# A nanobody against a Pseudoalteromonas DUF7668 protein

The starting design was a 126-residue nanobody (VHH), modelled with its CDR2 and CDR3 loops against the strands of a DUF7668 domain-containing protein from Pseudoalteromonas. Every structure and every statement about binding here came from computation, not experiment.

Target sequence: MKEKVSVVKDEYHQQKIPSIWRKTFEQIIESFVNQDYNLNEAIDSVGSISDSLASYIKENIEEFDETLVSLPQETWDTSVCQWMESYWEVLIDLYTLESGLCDLVLSIRVYERSESYYFEVQSLHIP

Starting nanobody: QVQLQESGGGLVQAGGSLTLSCAVSGLTFSNSVVGWFRQAPGKEREFVAAINGDVGFKYYTDSVKGRFTISRDNAKNTVFLQMNSLKPEDTAVYYCAAAVMRRYRIPNLEKDYDYWGQGTQVTVSS

Predicted structure:
Amino acid sequence: MKEKVSVVKDEYHQQKIPSIWRKTFEQIIESFVNQDYNLNEAIDSVGSISDSLASYIKENIEEFDETLVSLPQETWDTSVCQWMESYWEVLIDLYTLESGLCDLVLSIRVYERSESYYFEVQSLHIP
Amino acid sequence: QVQLQESGGGLVQAGGSLTLSCAVSGLTFSNSVVGWFRQAPGKEREFVAAINGDVGFKYYTDSVKGRFTISRDNAKNTVFLQMNSLKPEDTAVYYCAAAVMRRYRIPNLEKDYDYWGQGTQVTVSS
């Protein structure tokens, strides 16, 4: 049985990715796997990606020159987030067919709204 | 050539505040971790806090949580340690340290840091 990871506001340490966010991150990466870098196919609670950011993400993936794949369960063992007073900064480890775990990460900010979360893609890059 | 220059140390009464600064040159700040260690007389050098240059992840040792705040100014390549509610046991030489970040994890062991400043004395009187 897989342990459920709760949402934690701890500005002093990095935390594992909360279980309730994981599907959203999977959907974002699935869009990029399908070369939808703008998120034209909308994802619930995820902000749109500007043309300039989409081009940046596309260029970084293409320059890496490997085949990005759907997020495997292994990413939750190494991906982290941290509370930054009013949002969480999130880095998700990415995988390619050729390398498995690769140097690229997805960078996202997560904001708390009333009874839900809002996700804003910041970057996809090598940290 | 990597250089770390600490400043801001001094003498302060218990309960007081100080801000330490560490100016970093010769290192790409955005892919580095910069932080602080301290060494009290007769003790081993211990980790205090660090911040990464990419997204600003932070890590603090337990004894300073809620009292110390680490921050950065990427434009000036400078890391700050705001120390509030200082106690006599915070008395130490404070060293700035840096490592090239391979991943976004913030290391907390002395051996994990490659570059070191000369240290700045902080003395907290009772």

Residues are numbered sequentially along each chain, not by an antibody scheme. In CDR2, Phe57 lay across target Gln14, Val80, Cys81, Gln82, Met84, Glu89 and Leu91. In CDR3, Tyr104 packed against target Val80, Leu91, Asp93 and Val105, while Arg103 formed salt bridges with Asp93 and Asp103. Binder Tyr59, Tyr60 and Lys65 met the target loop carrying Tyr12 and His13.

A script chose the mutations. Each candidate was built from, and compared with, the best design so far, called the parent.

## The aromatic contacts and neighboring loops

Mutating Phe57 to Lys and Tyr104 to Gln was predicted to impair binding severely. The model could no longer place the nanobody reliably. Both rings had covered nonpolar surface around target Val80 and Leu91, which polar replacements may suit poorly, but the pair could not show which loss mattered.

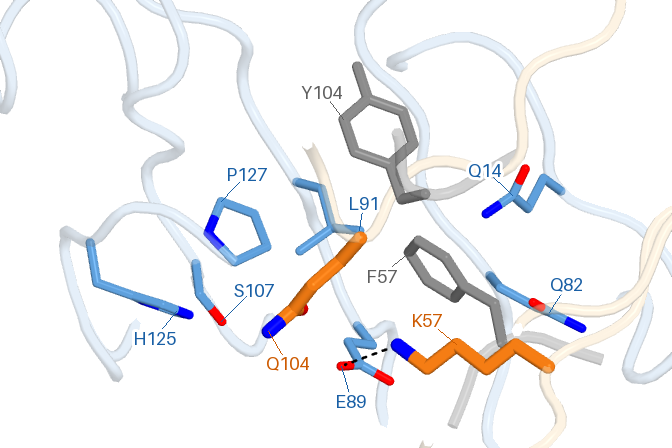
Phe57 to Lys and Tyr104 to Gln near target Gln14, Gln82, Glu89 and Leu91, with old side chains gray, new ones orange and target residues blue. Only one of the repeated predictions is pictured each time, with dashes for its possible hydrogen bonds; only those that persist from model to model count as bonds in the text.

With Phe57 to Gln alone, predicted affinity was essentially unchanged. Glutamine covered less surface, packing against target Gln14 and Gln82, but it hydrogen-bonded to Gln14 and the Glu89 backbone. These polar contacts plausibly made up for the ring. The parent stayed.

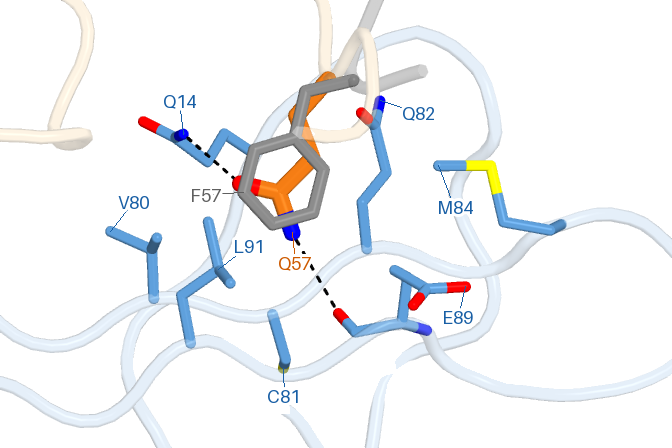
Phe57 to Gln among target Gln14, Val80, Gln82, Glu89 and Leu91.

Asn31 to Asp with Arg105 to Lys was predicted to improve binding, and this candidate became the parent. Position 31 had no stable target contact before or after, and position 105 only grazed target Gln14. The contacts did not explain the gain.

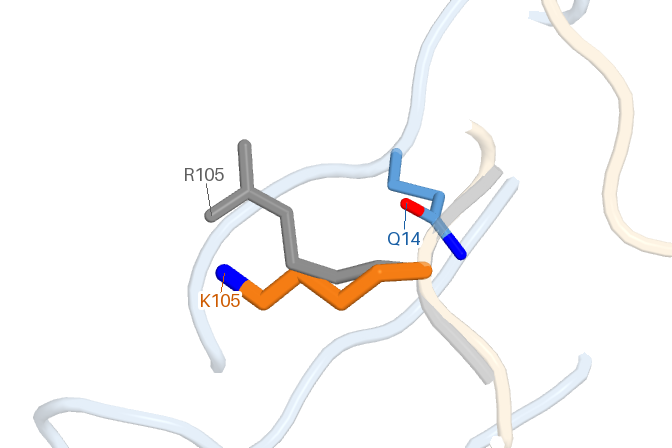
Arg105 to Lys beside target Gln14.

## CDR2 along the target strands

Changing Lys58 to Leu made the nanobody much less likely to bind, by the model. Its backbone hydrogen bond to target Gln82 survived, although binder Asp54 lost its packing against His125. Lysine's charge may have mattered on this acidic target, but no salt bridge supported that idea.

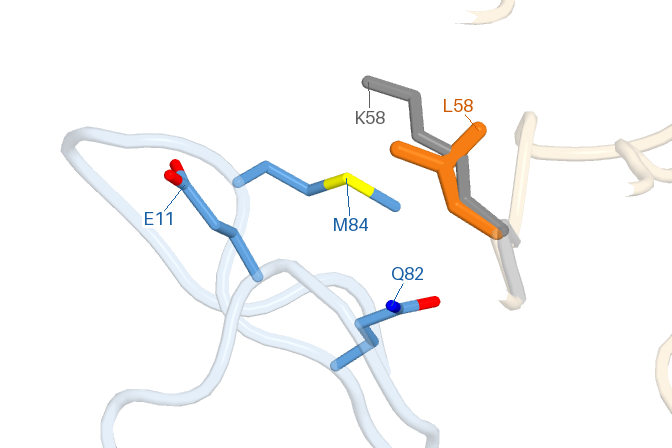
Lys58 to Leu near target Glu11, Gln82 and Met84.

Phe57 to Ala together with Lys58 to Gly was predicted to be very harmful. No credible complex emerged. Alanine could not span the surface the ring had covered, and glycine may have loosened the backbone that bonded to target Gln82.

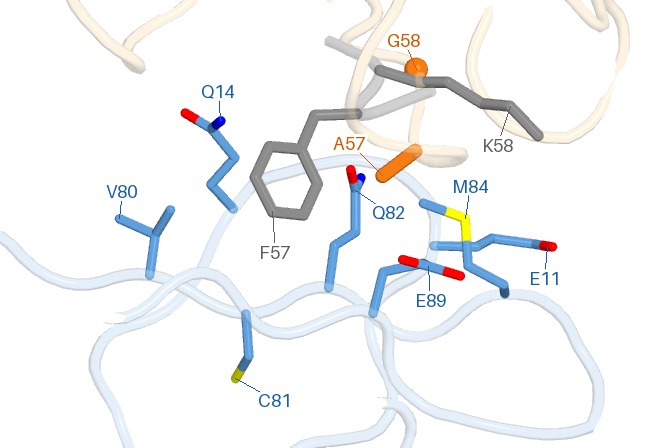
Phe57 to Ala and Lys58 to Gly, laid onto the parent's pose, near target Gln14, Val80, Gln82 and Met84.

Predicted affinity was lower after Gly56 to Ile and Tyr104 to Ile. Position 56 still only brushed target Met84. Ile104 kept packing against Val80, Leu91 and Asp93, but lost Val105 and tyrosine's hydrogen bonds to Asp93 and the Thr78 backbone. Binder Arg103 also lost its salt bridge to Asp93. Either mutation could have been responsible.

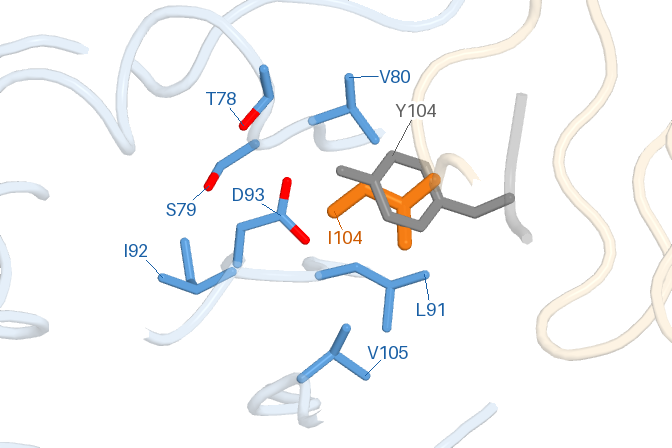
Tyr104 to Ile among target Thr78, Val80, Leu91, Asp93 and Val105.

On its own, Gly56 to Leu was predicted to impair binding. Leucine gained no real contact, while hydrogen bonds from binder Gly66 to target Tyr12 and from Tyr104 to Thr78 disappeared. Glycine allows backbone angles that other residues resist, so it may have been shaping CDR2.

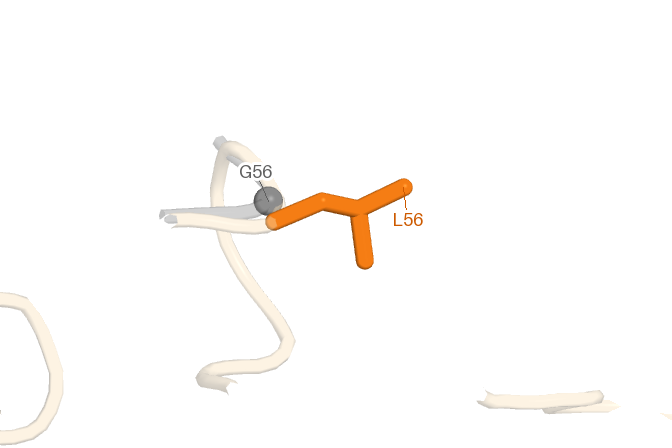
Gly56 to Leu, with no target residue close enough to draw.

The candidate carrying Val55 to Leu and Gly56 to Tyr had far lower predicted affinity. Leu55 met target Glu89 and Leu91 as valine had, and Tyr56 hardly reached Met84. Binder Phe57 lost contact with Leu91, suggesting that the added bulk had shifted the loop.

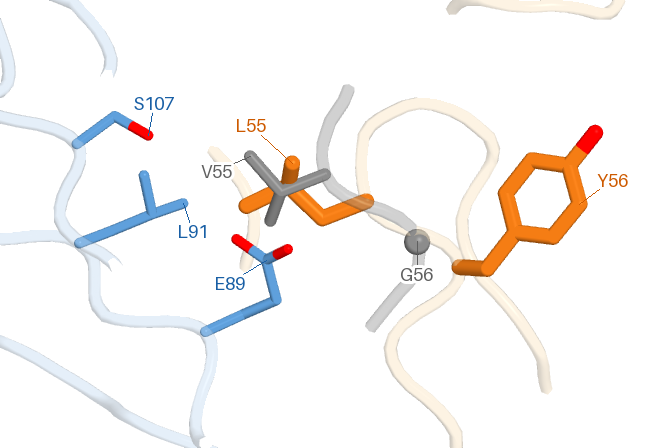
Val55 to Leu and Gly56 to Tyr near target Glu89, Leu91 and Ser107.

## The surface around target Leu91

Tyr104 to Leu was predicted to be helpful and was carried forward. Leucine gave up target Val80 and the hydroxyl's hydrogen bonds, but kept packing against Leu91, Asp93 and Val105 and made a backbone hydrogen bond to Gln14. Binder Arg102 took over from Arg103 in pairing with Asp93, and Phe57 reached Val90. The smaller side chain may have let the loops settle more favorably.

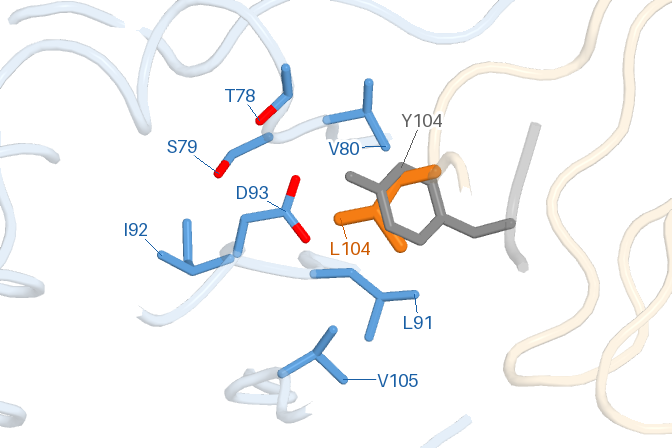
Tyr104 to Leu among target Val80, Leu91, Asp93 and Val105.

By the model, Gly56 to Ala with Leu104 to Ile made binding less likely. Ala56 added no useful contact. Ile104 touched target Val80 and Leu91 but lost Asp93 and Val105, perhaps because it branches closer to the backbone. With Gly56 also replaced, isoleucine's own effect remained uncertain.

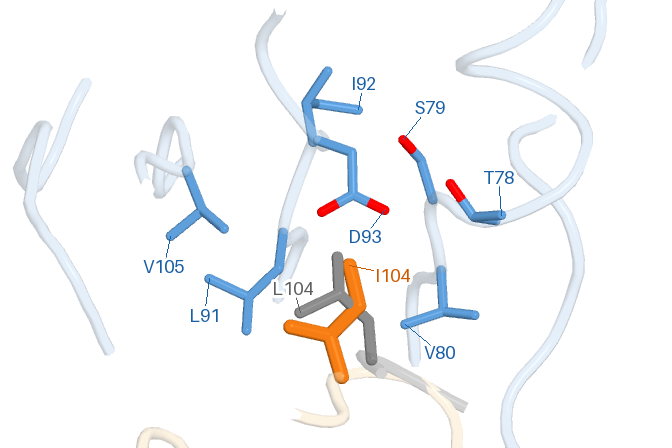
Leu104 to Ile among target Val80, Leu91, Asp93 and Val105.

Predicted affinity was drastically lower for Phe57 to Val. The model found no dependable binding position. Since glutamine had been tolerated here, hydrophobicity alone was evidently insufficient; valine was probably too short to bridge target Gln14 and the strands.

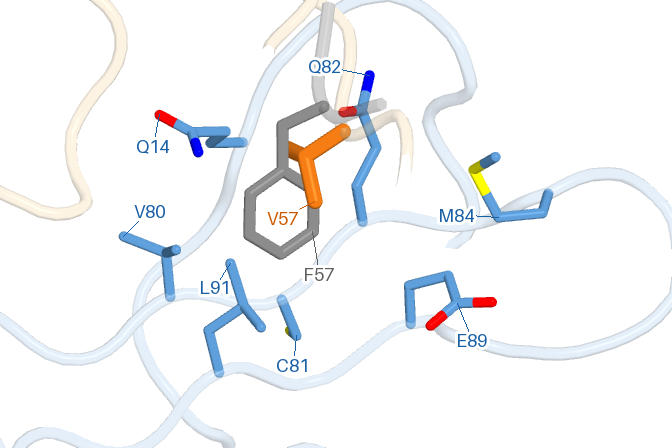
Phe57 to Val among target Gln14, Val80, Gln82, Glu89 and Leu91.

Asp54 to Met and Tyr59 to Phe were together predicted to be harmless, and the parent stayed. Methionine traded the hydrogen bond to target His125 for additional packing against Val105, while keeping Leu91, His125 and Pro127. Phe59 rested on His13 as tyrosine had. Binder Arg102 lost its salt bridge to Asp93, so gains and losses may have cancelled.

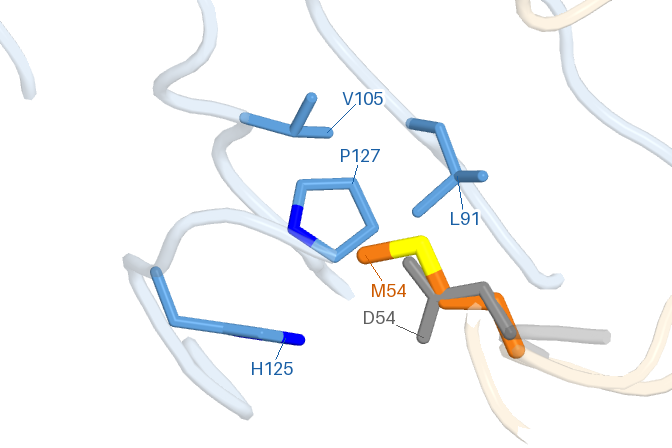
Asp54 to Met beside target Leu91, Val105, His125 and Pro127.

Leu104 to Met left predicted affinity about level. Flexible methionine kept leucine's contacts and added target Val80 and Ile92, while binder Phe57 lost Val90 and Arg102 lost a salt bridge to Asp103. Broader contact brought no evident benefit, and leucine was retained.

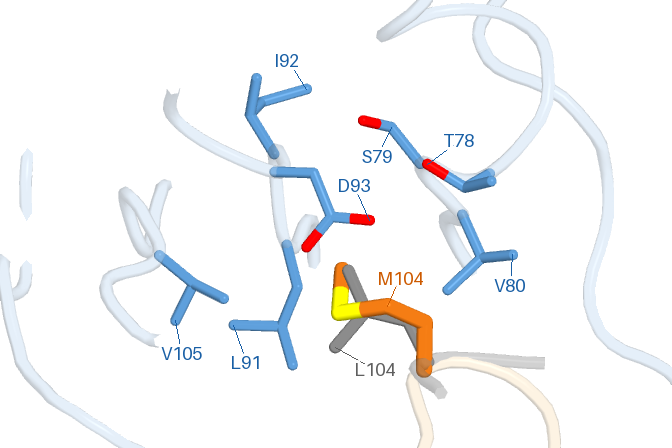
Leu104 to Met among target Val80, Leu91, Ile92, Asp93 and Val105.

## The edge near target His125 and Pro127

Combining Val55 to Leu with Tyr59 to Phe was predicted to impair binding greatly. Leu55 kept target Leu91 but lost Glu89, while Phe59 stayed on His13. Phe59 had already appeared in a neutral pair, making Leu55 the likelier cause, though it was never tested alone.

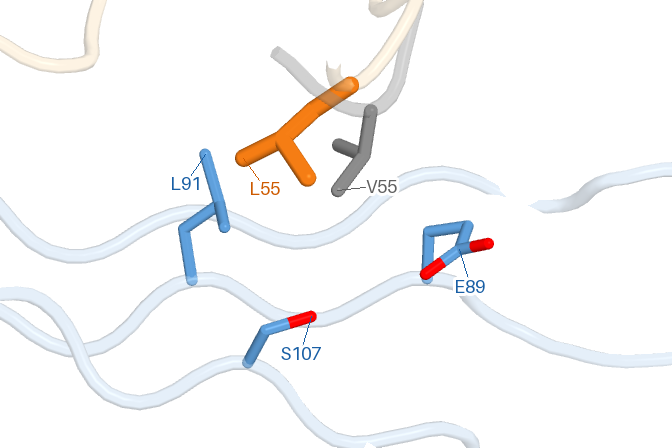
Val55 to Leu near target Glu89, Leu91 and Ser107.

Asp54 to Arg plus Lys105 to Ile was predicted to be strongly harmful. Arginine scarcely reached target His125, losing aspartate's hydrogen bond and its packing against Leu91 and Pro127. Ile105 gained contact with Thr78. A long, positive side chain may have fitted poorly at position 54, but the two effects were not separated.

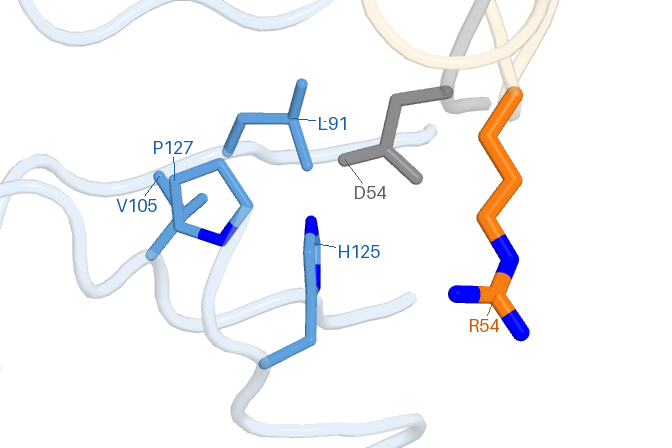
Asp54 to Arg near target Leu91, Val105, His125 and Pro127.

With Ser30 to Pro and Asn52 to Ser, predicted affinity was higher, and both mutations were kept. The old residues had only skimmed target Pro127 and Leu91, respectively, and the new ones made no stable contact. Proline might have stiffened CDR1, but the contacts offered no explanation.

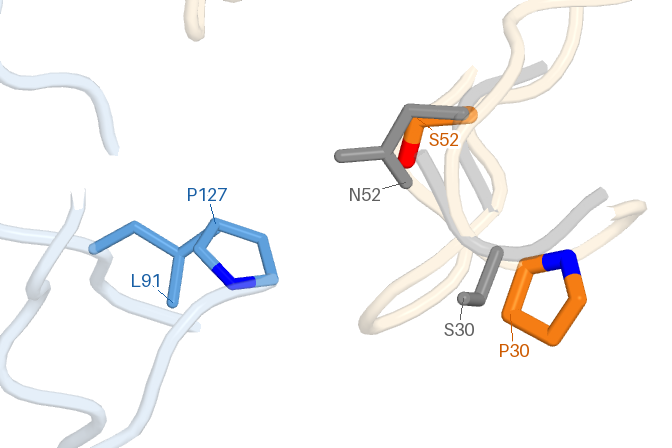
Ser30 to Pro and Asn52 to Ser near target Leu91 and Pro127.

## The resulting complex

That last candidate was the best overall, with a confidently modelled interface and far higher predicted affinity than the start. It carried Ser30 to Pro, Asn31 to Asp, Asn52 to Ser, Tyr104 to Leu and Arg105 to Lys.

Final nanobody: QVQLQESGGGLVQAGGSLTLSCAVSGLTFPDSVVGWFRQAPGKEREFVAAISGDVGFKYYTDSVKGRFTISRDNAKNTVFLQMNSLKPEDTAVYYCAAAVMRRLKIPNLEKDYDYWGQGTQVTVSS

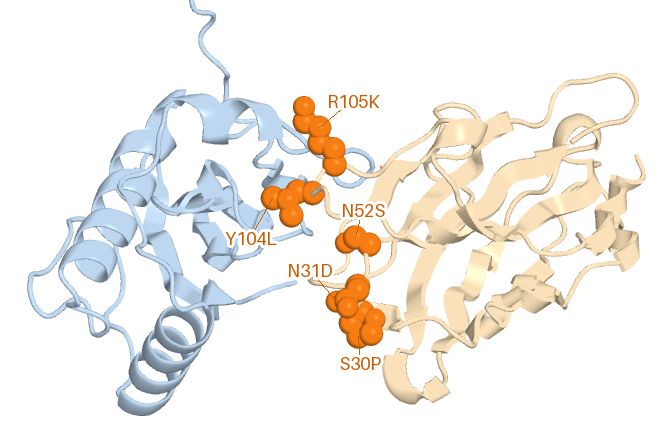
The whole final complex, with the target pale blue, the binder pale orange and side chains that differ from the start as orange spheres.

## What this target wants from a binder

The predictions favored covering the strands around target Val80 and Leu91 from both CDR2 and CDR3. Binder position 57 needed reach, supplied by phenylalanine or by hydrogen-bonding glutamine. Position 104 did best with leucine or methionine against target Leu91, Asp93 and Val105.

Around these, the favored design kept Val55 against target Glu89 and Leu91, glycine at 56, Lys58 bonded through its backbone to Gln82, and Asp54 bonded to His125. Binder Tyr59, Tyr60 and Lys65 held the Tyr12 and His13 loop, and Ile106 held Gln14. The CDR3 salt bridges did not persist in the final model.

The predictions argued against shortening position 57 to valine, replacing Gly56 or putting leucine at 58. Leu55, Arg54 and Ile104 were also suspect, although each appeared only alongside another mutation.